The target is a DUF4440 domain-containing protein from Xenorhabdus.

Target sequence: MVQESVAIFALLKNLEVSLHGKKRNNADWLNMVLHDDFLEISKSGYVYTKKDVFDVLTTEIKTNFQIFSKEFSMTFFDGNIALLTYQSYEIDRTGNPFNQALRSSIWQLSLTDQWQLRFHQGTLMPV

Starting nanobody, numbered sequentially along the chain: DVQLVESGGGLVQPGGSLRLSCAASGFTKDIDAMGWFRQAPGKEREFIGAIEILSGSTFYAVSVKGRFTISRDNSKNTLYLQMNSLRPEDTAVYYCAAGSYFSLKDSDYVYWGQGTLVTVSS

Co-folded model of the target and the binder:
């Protein structure tokens, strides 16, 4: 129980953070990781579906923005649904954090034992 | 536990290049950041650059941006620092560090190498 929970936390953190990097441009990987009914509410208040996110990320022109993550926490619901929360941030030219956001994600275990991102929301932290 | 061993330091002329290596050993359950710091004689230890391992996100101090590049060999658990266009003010002992998250502060990194000396002199 505790050992399995620790392993799942490590797995979900890995998948979540990988979505901030170049893996998110890989169509096969992204299609596997996003649940078909995936919904995102951006920190700007816009709503995106799996198709919206897939189309943007797989056609994305590489940028120089850099996102970092810390303070992950996970809560299980019924063993097949997990809430993952964390803080994301970027670093400006002088080393100061900006665009700090609190993030929440709901991960869902599929019938084929694949964890998929079902929901993501970001909330900008006050300056 | 995690052990970090730097190599590749030495004497180089201004304008030259060096590549530093940091070999990591041990199992690193919670390690998700690795970085480089340096310390010149009589000065405080200074952040050079770091990488968040899982995302690949990097950040570099302004003094080295565009000249230094961090890369990793995932198969060997090795971090590299490619240093180009070296200047006398880059002379320092260079340290590899590892921690659970990216930070500009040396106090947030748990594991440290012993350092490798880089001397830039004509």
């Amino acid at each position: 129980m505790v050992q399995e929970s620790v392993a799942i936390f490590a797995l979900l953190k890995n998948l979540e953070v990988s979505l901030h990097g170049k893996k998110r441009n890989n169509a096969d990987w992204l299609n596997m990781v996003l649940h078909d009914d995936f919904l995102e509410i951006s920190k700007s208040g816009y709503v995106y579906t799996k198709k919206d996110v897939f189309d943007v990320l797989t056609t994305e022109i590489k940028t120089n923005f850099q996102i970092f993550s810390k303070e992950f926490s996970m809560t299980f619901f019924d063993g097949n649904i997990a809430l993952l929360t964390y803080q994301s941030y970027e670093i400006d030219r002088t080393g100061n954090p900006f665009n700090q956001a609190l993030r929440s994600s709901i991960w869902q275990l599929s019938l084929t034992d694949q964890w998929q991102l079902r929901f993501h929301q970001g909330t900008l932290m006050p300056v | 536990d995690v052990q970090l061993v730097e190599s590749g330091g030495g004497l180089v002329q201004p304008g030259g290049s060096l590549r530093l290596s940091c070999a990591a050993s041990g199992f690193t359950k919670d390690i998700d950041a690795m970085g480089w710091f340096r310390q010149a004689p009589g000065k405080e230890r200074e952040f050079i650059g770091a990488i968040e391992i899982l995302s690949g996100s990097t950040f570099y101090a302004v003094s080295v941006k565009g000249r230094f590049t961090i890369s990793r060999d995932n198969s060997k658990n090795t971090l590299y620092l490619q240093m180009n266009s070296l200047r006398p003010e880059d002379t320092a002992v260079y340290y590899c560090a590892a921690g659970s998250y990216f930070s500009l502060k040396d106090s947030d990194y748990v594991y440290w190498g012993q350092g490798t000396l880089v001397t830039v002199s004509s």

Every structure and outcome here is computed by a prediction model, with nothing measured in a laboratory.

The first variant, S55V+T58S in the binder's CDR2 loop, scores below the starting design. Originally S55 rests against target H20, while T58 only grazes target Q66 and F68. A branched valine may fit poorly beside the histidine, but the variant has no reliable modelled pose, and the effects of the two substitutions cannot be separated.

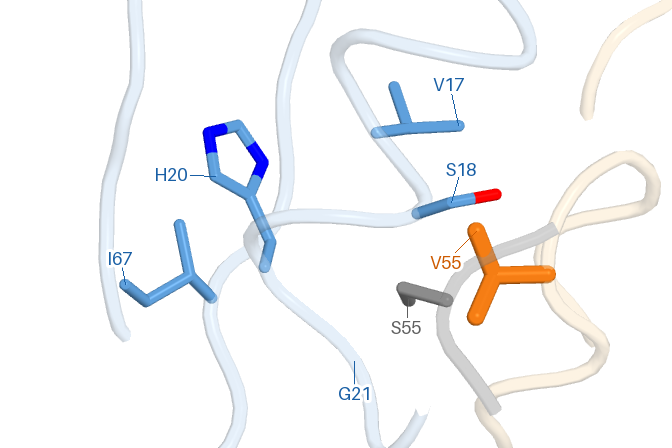
S55V near target V17, H20 and I67, with the old side chain gray, the new one orange and the target's residues blue. These views use one predicted model apiece and draw its polar contacts as dashes; the text goes by what most predictions agree on, which may be fewer bonds.

Y101D, in CDR3, has a large negative predicted effect. The tyrosine lies against target K70, and with aspartate the binder can no longer be placed with confidence. An acid might seem a natural partner for lysine, but the result suggests that a broad ring against the lysine's hydrocarbon stem matters more than opposite charge.

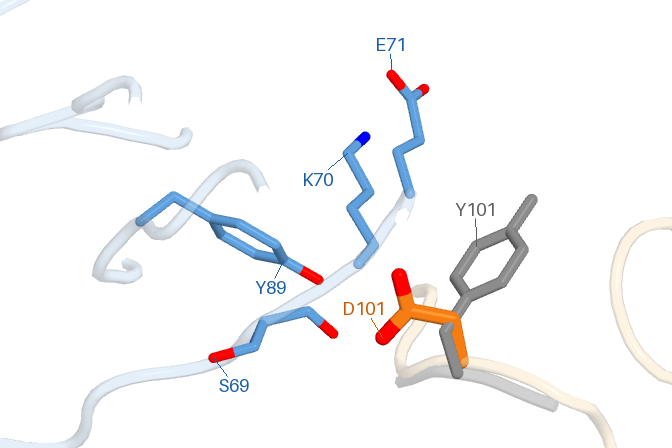
Y101D overlaid on the earlier pose, beside target S69, K70 and Y89.

With S55E+F102P, predicted binding is far weaker, and the pose is uncertain. Binder F102 had touched target F68, Y89 and I91 while its backbone hydrogen-bonded to Y89. Proline restricts the backbone and lacks an amide hydrogen, and glutamate brings bulk and charge to the position facing target H20. Either could be responsible.

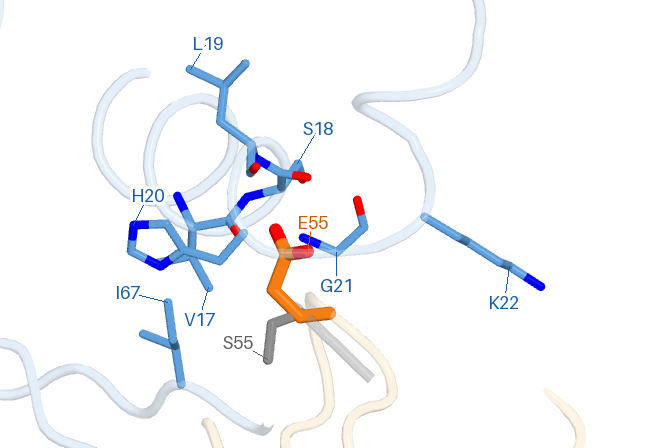
S55E overlaid on the earlier pose, near target H20, G21 and K22.

The CDR3 pair Y101D+K105G ranks far lower than the start and yields no dependable complex. Binder K105 had no consistent contact with the target. Since Y101D alone scores far lower too, removing the ring from target K70 is a sufficient explanation, and the glycine does not compensate.

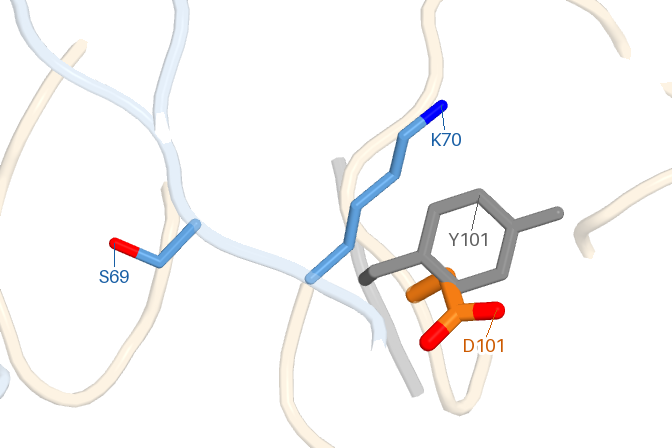
Y101D overlaid on the earlier pose, with target S69 and K70.

L54T, in CDR2, is predicted to diminish binding sharply. The leucine sits against N14 and V17 on a target helix, whereas the threonine variant has no well-defined placement. Threonine is polar and branches close to the backbone, and either property may be unwelcome beside the target's valine.

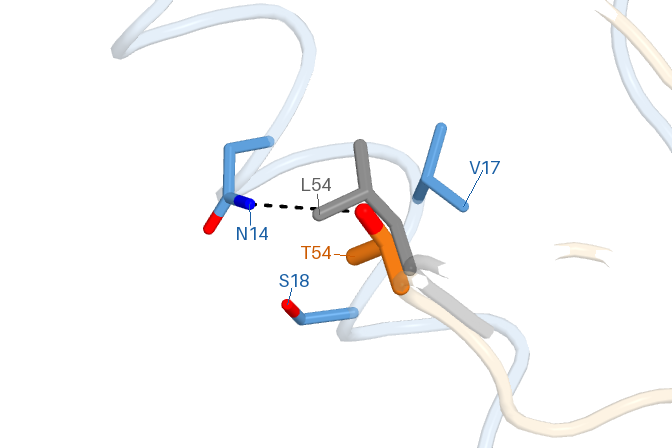
L54T beside target N14, V17 and S18.

T58W leaves the ranking about where it was. In place of threonine's glancing contact, tryptophan lies against target N64 and Q66, and its backbone hydrogen-bonds to Q66. A salt bridge also appears between binder D32 and target K13. These added contacts bring no net predicted gain, so the start remains the best design so far.

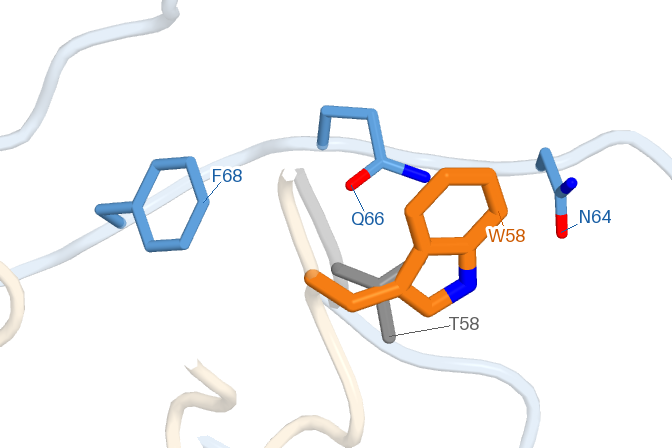
T58W with target N64, Q66 and F68.

For S57R+Y101N, the predicted effect is strongly negative, with no trustworthy pose. Binder S57 had nestled against target Q66 and F68 and hydrogen-bonded to the backbone of target I67. Arginine may be too long for that space, but the variant also removes the tyrosine facing target K70, which could account for the drop by itself.

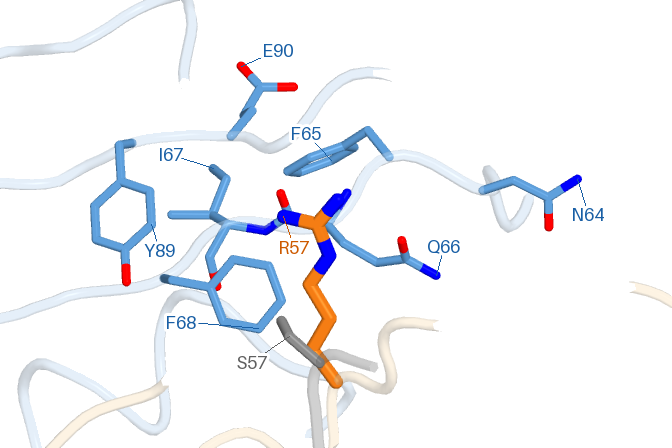
S57R overlaid on the earlier pose, near target Q66, I67 and F68.

F102Y scores below the start. It adds only a hydroxyl to the CDR3 ring that meets target F68, Y89 and I91, yet the model no longer settles on a complex. This largely nonpolar patch plausibly has little tolerance for extra length or for a polar tip that must shed its water.

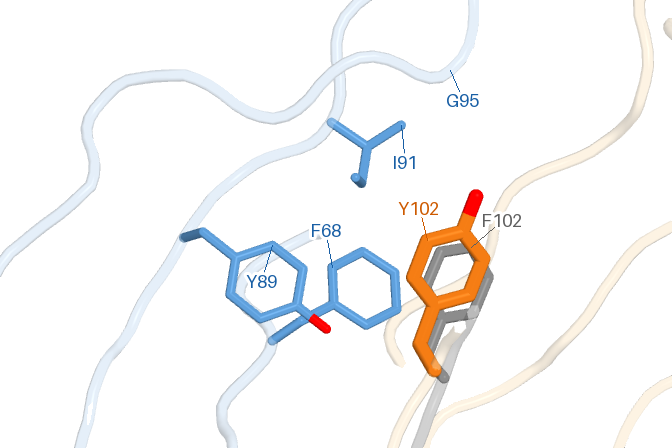
F102Y among target F68, Y89, I91 and G95.

Predicted binding is essentially unchanged by L54F+S57L, and the pair is not kept. Binder F54 still touches target N14 but loses V17, while binder L57 stays against target Q66 and F68 without serine's hydrogen bond to I67. Elsewhere, binder D32 gains a salt bridge to target K13, and binder F102 loses its packing against target Y89. The gains and losses may cancel.

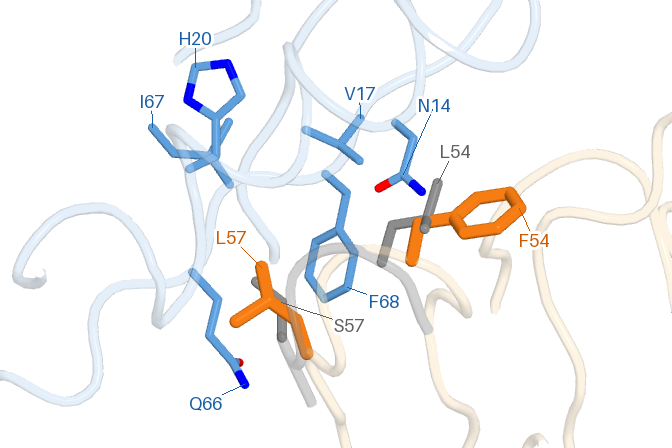
L54F+S57L with target N14, V17, Q66 and F68.

T58A+L104V, spanning CDR2 and CDR3, ranks higher and becomes the best design so far. Binder A58 makes a backbone hydrogen bond to target Q66, and binder V104 keeps leucine's contact with target G95. Binder S57 loses its bond to target I67, and binder F102 its packing against target Y89. The new bond also appeared with T58W, to no benefit, so the contacts do not readily explain the gain. Both substitutions are carried forward, with neither credited alone.

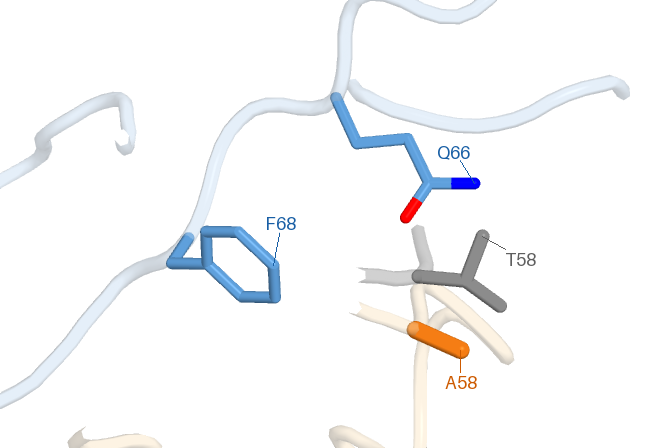
T58A beside target Q66 and F68.

On this background, D32P+S57D scores far lower and cannot be positioned reliably. D32, in the binder's CDR1, had only brushed target K13, while binder S57 lay against target Q66 and F68. Proline could distort CDR1, or aspartate could bury a charge near the target's aromatic ring and backbone carbonyls.

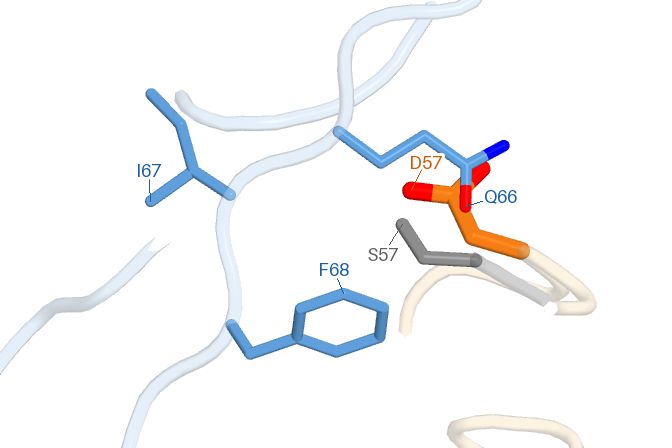
S57D overlaid on the earlier pose, with target Q66, I67 and F68.

E52R+F102E is predicted to weaken binding greatly, and its pose is unresolved. Binder E52, in CDR2, had touched target F68 and hydrogen-bonded to the backbone of target S69, while binder F102 covered target F68 and I91. Arginine replaces a hydrogen-bond acceptor with a donor, and glutamate sets a charge against a hydrophobic surface. Both are plausible costs.

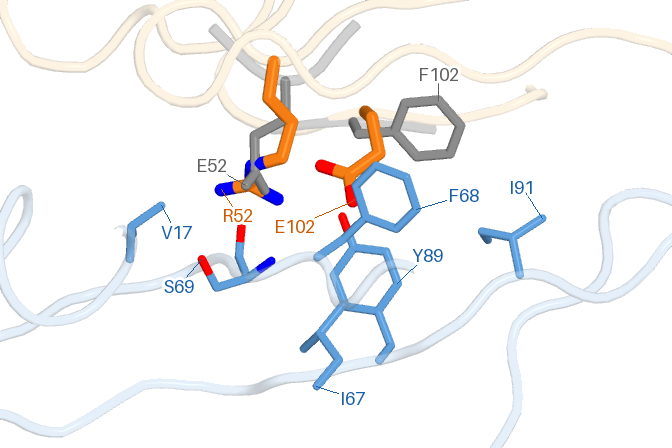
E52R+F102E overlaid on the earlier pose, near target F68, S69, Y89 and I91.

E52Y ranks lower than the best design so far. Tyrosine preserves both the contact with target F68 and the hydrogen bond to the S69 backbone, but binder S57 loses touch with F68. The bulkier ring may therefore maintain its own interactions at a neighbor's expense.

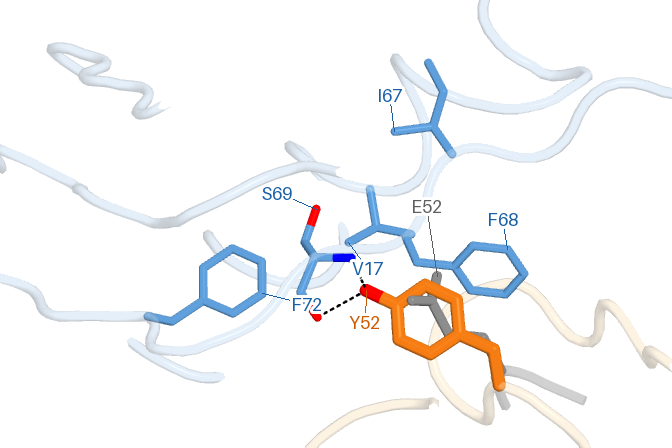
E52Y with target V17, F68 and S69.

F59W, in CDR2, has a neutral predicted effect and is not retained. Phenylalanine lies across target I91, D92 and G95, and tryptophan covers much the same surface, exchanging D92 for R93. This site seems to accept either aromatic side chain without rewarding the larger one.

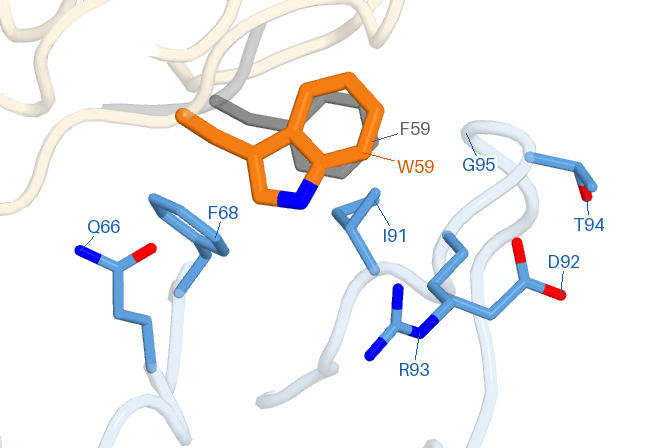
F59W near target I91, D92, R93 and G95.

S57N is predicted to boost binding and joins the best design so far. Asparagine keeps serine's packing against target Q66 and F68 and adds hydrogen bonds to Q66 and to the backbones of target H20 and I67. Binder S55 also comes into contact with target V17. A neutral amide can both donate and accept hydrogen bonds, and here it appears to have the reach to link the target's helix with the adjacent loop.

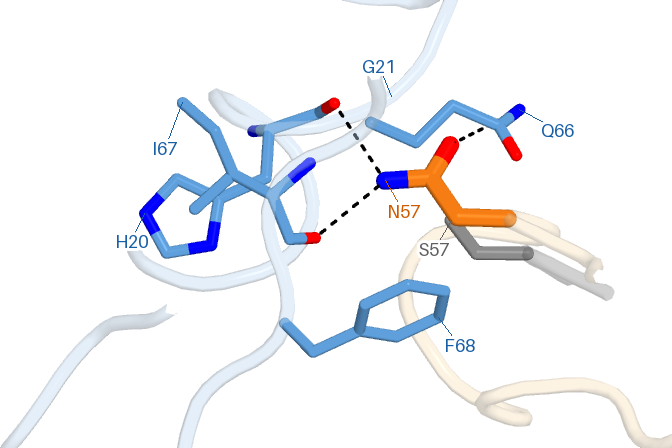
S57N among target H20, Q66, I67 and F68.

L54A scores about level with that design, so leucine stays. Alanine gives up target K13 but still touches N14 and V17, and its backbone hydrogen-bonds to target S18. Binder E52 gains contact with target V17, while binder F59 loses target D92. Because so small a residue is tolerated, the drop with L54T more likely reflects polarity or branching than lost bulk, although the backgrounds differ.

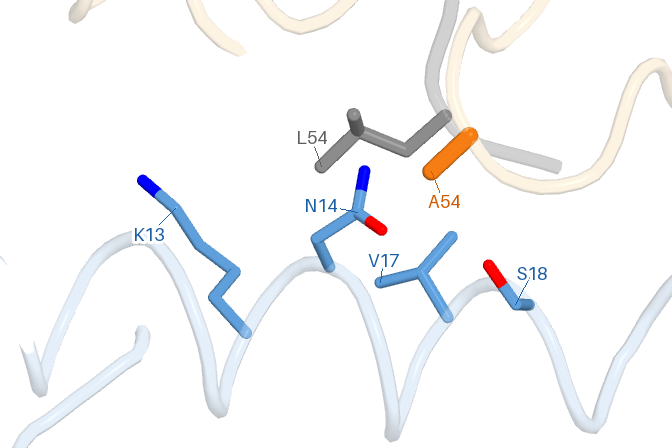
L54A beside target K13, N14, V17 and S18.

With F102V, predicted binding is stronger, and the substitution is kept. Valine no longer reaches target I91 but retains the contact with target F68 and the backbone hydrogen bond to target Y89. Binder F59 now meets target F68 as well, and binder E52 meets target V17. A compact nonpolar residue may let CDR2 settle closer, a reading consistent with the lower rank of the larger, more polar tyrosine.

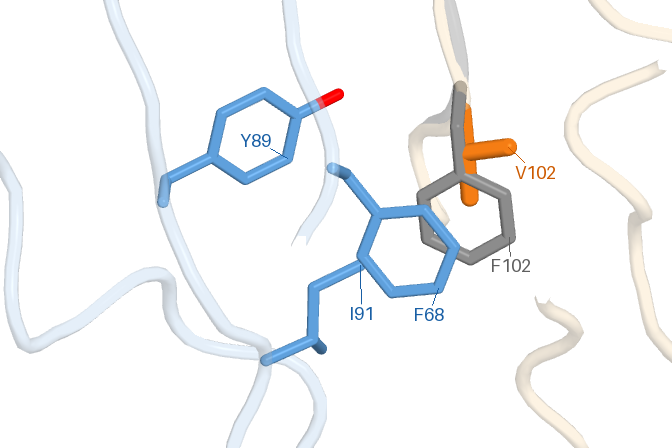
F102V with target F68, Y89 and I91.

The best design overall carries S57N+T58A+F102V+L104V. It ranks far above the start, and its interface is modelled with confidence.

Final sequence: DVQLVESGGGLVQPGGSLRLSCAASGFTKDIDAMGWFRQAPGKEREFIGAIEILSGNAFYAVSVKGRFTISRDNSKNTLYLQMNSLRPEDTAVYYCAAGSYVSVKDSDYVYWGQGTLVTVSS

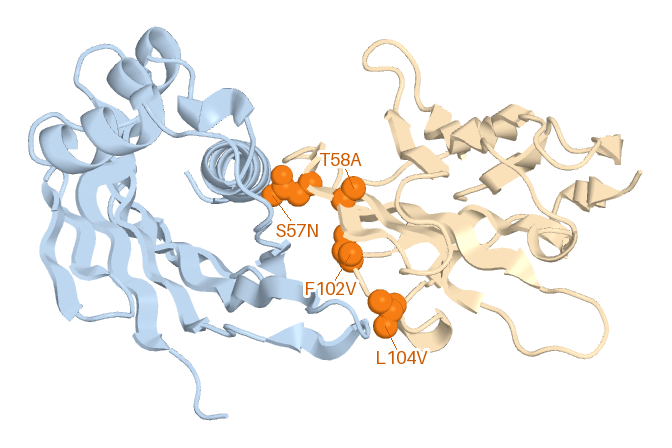
The whole final complex, with the target pale blue, the binder pale orange and the side chains that differ from the start as orange spheres.

Against this target, the predictions favor a binder that surrounds target F68, using positions 52, 57, 59 and 102, and hydrogen-bonds to the nearby backbone. Glutamate is preferred at binder position 52, bonding to target S69, and asparagine at 57, bridging target H20 and I67. Position 59 takes phenylalanine or tryptophan over target I91 and G95. Position 102 does best with compact, nonpolar valine, its backbone bonded to target Y89.

Around this center, the predictions favor tyrosine at binder position 101 against target K70 and a nonpolar residue at 54 against the target helix, where leucine and alanine both serve. Binder S55 lies against target V17 and H20, and binder D32 forms a salt bridge with target K13. Binder A58 and V104, facing target Q66 and G95 respectively, are supported only as a pair.

The predictions argue against aspartate at binder position 101, threonine at 54 and tyrosine at 52 or 102. Charged residues at 55, 57 or 102, valine at 55, arginine at 52 and proline at 32 or 102 are also suspect, though each appears only alongside another substitution. Enlarging 58 or 59 to tryptophan brings no predicted benefit, so close fit and well-placed hydrogen bonds appear to count for more than added bulk.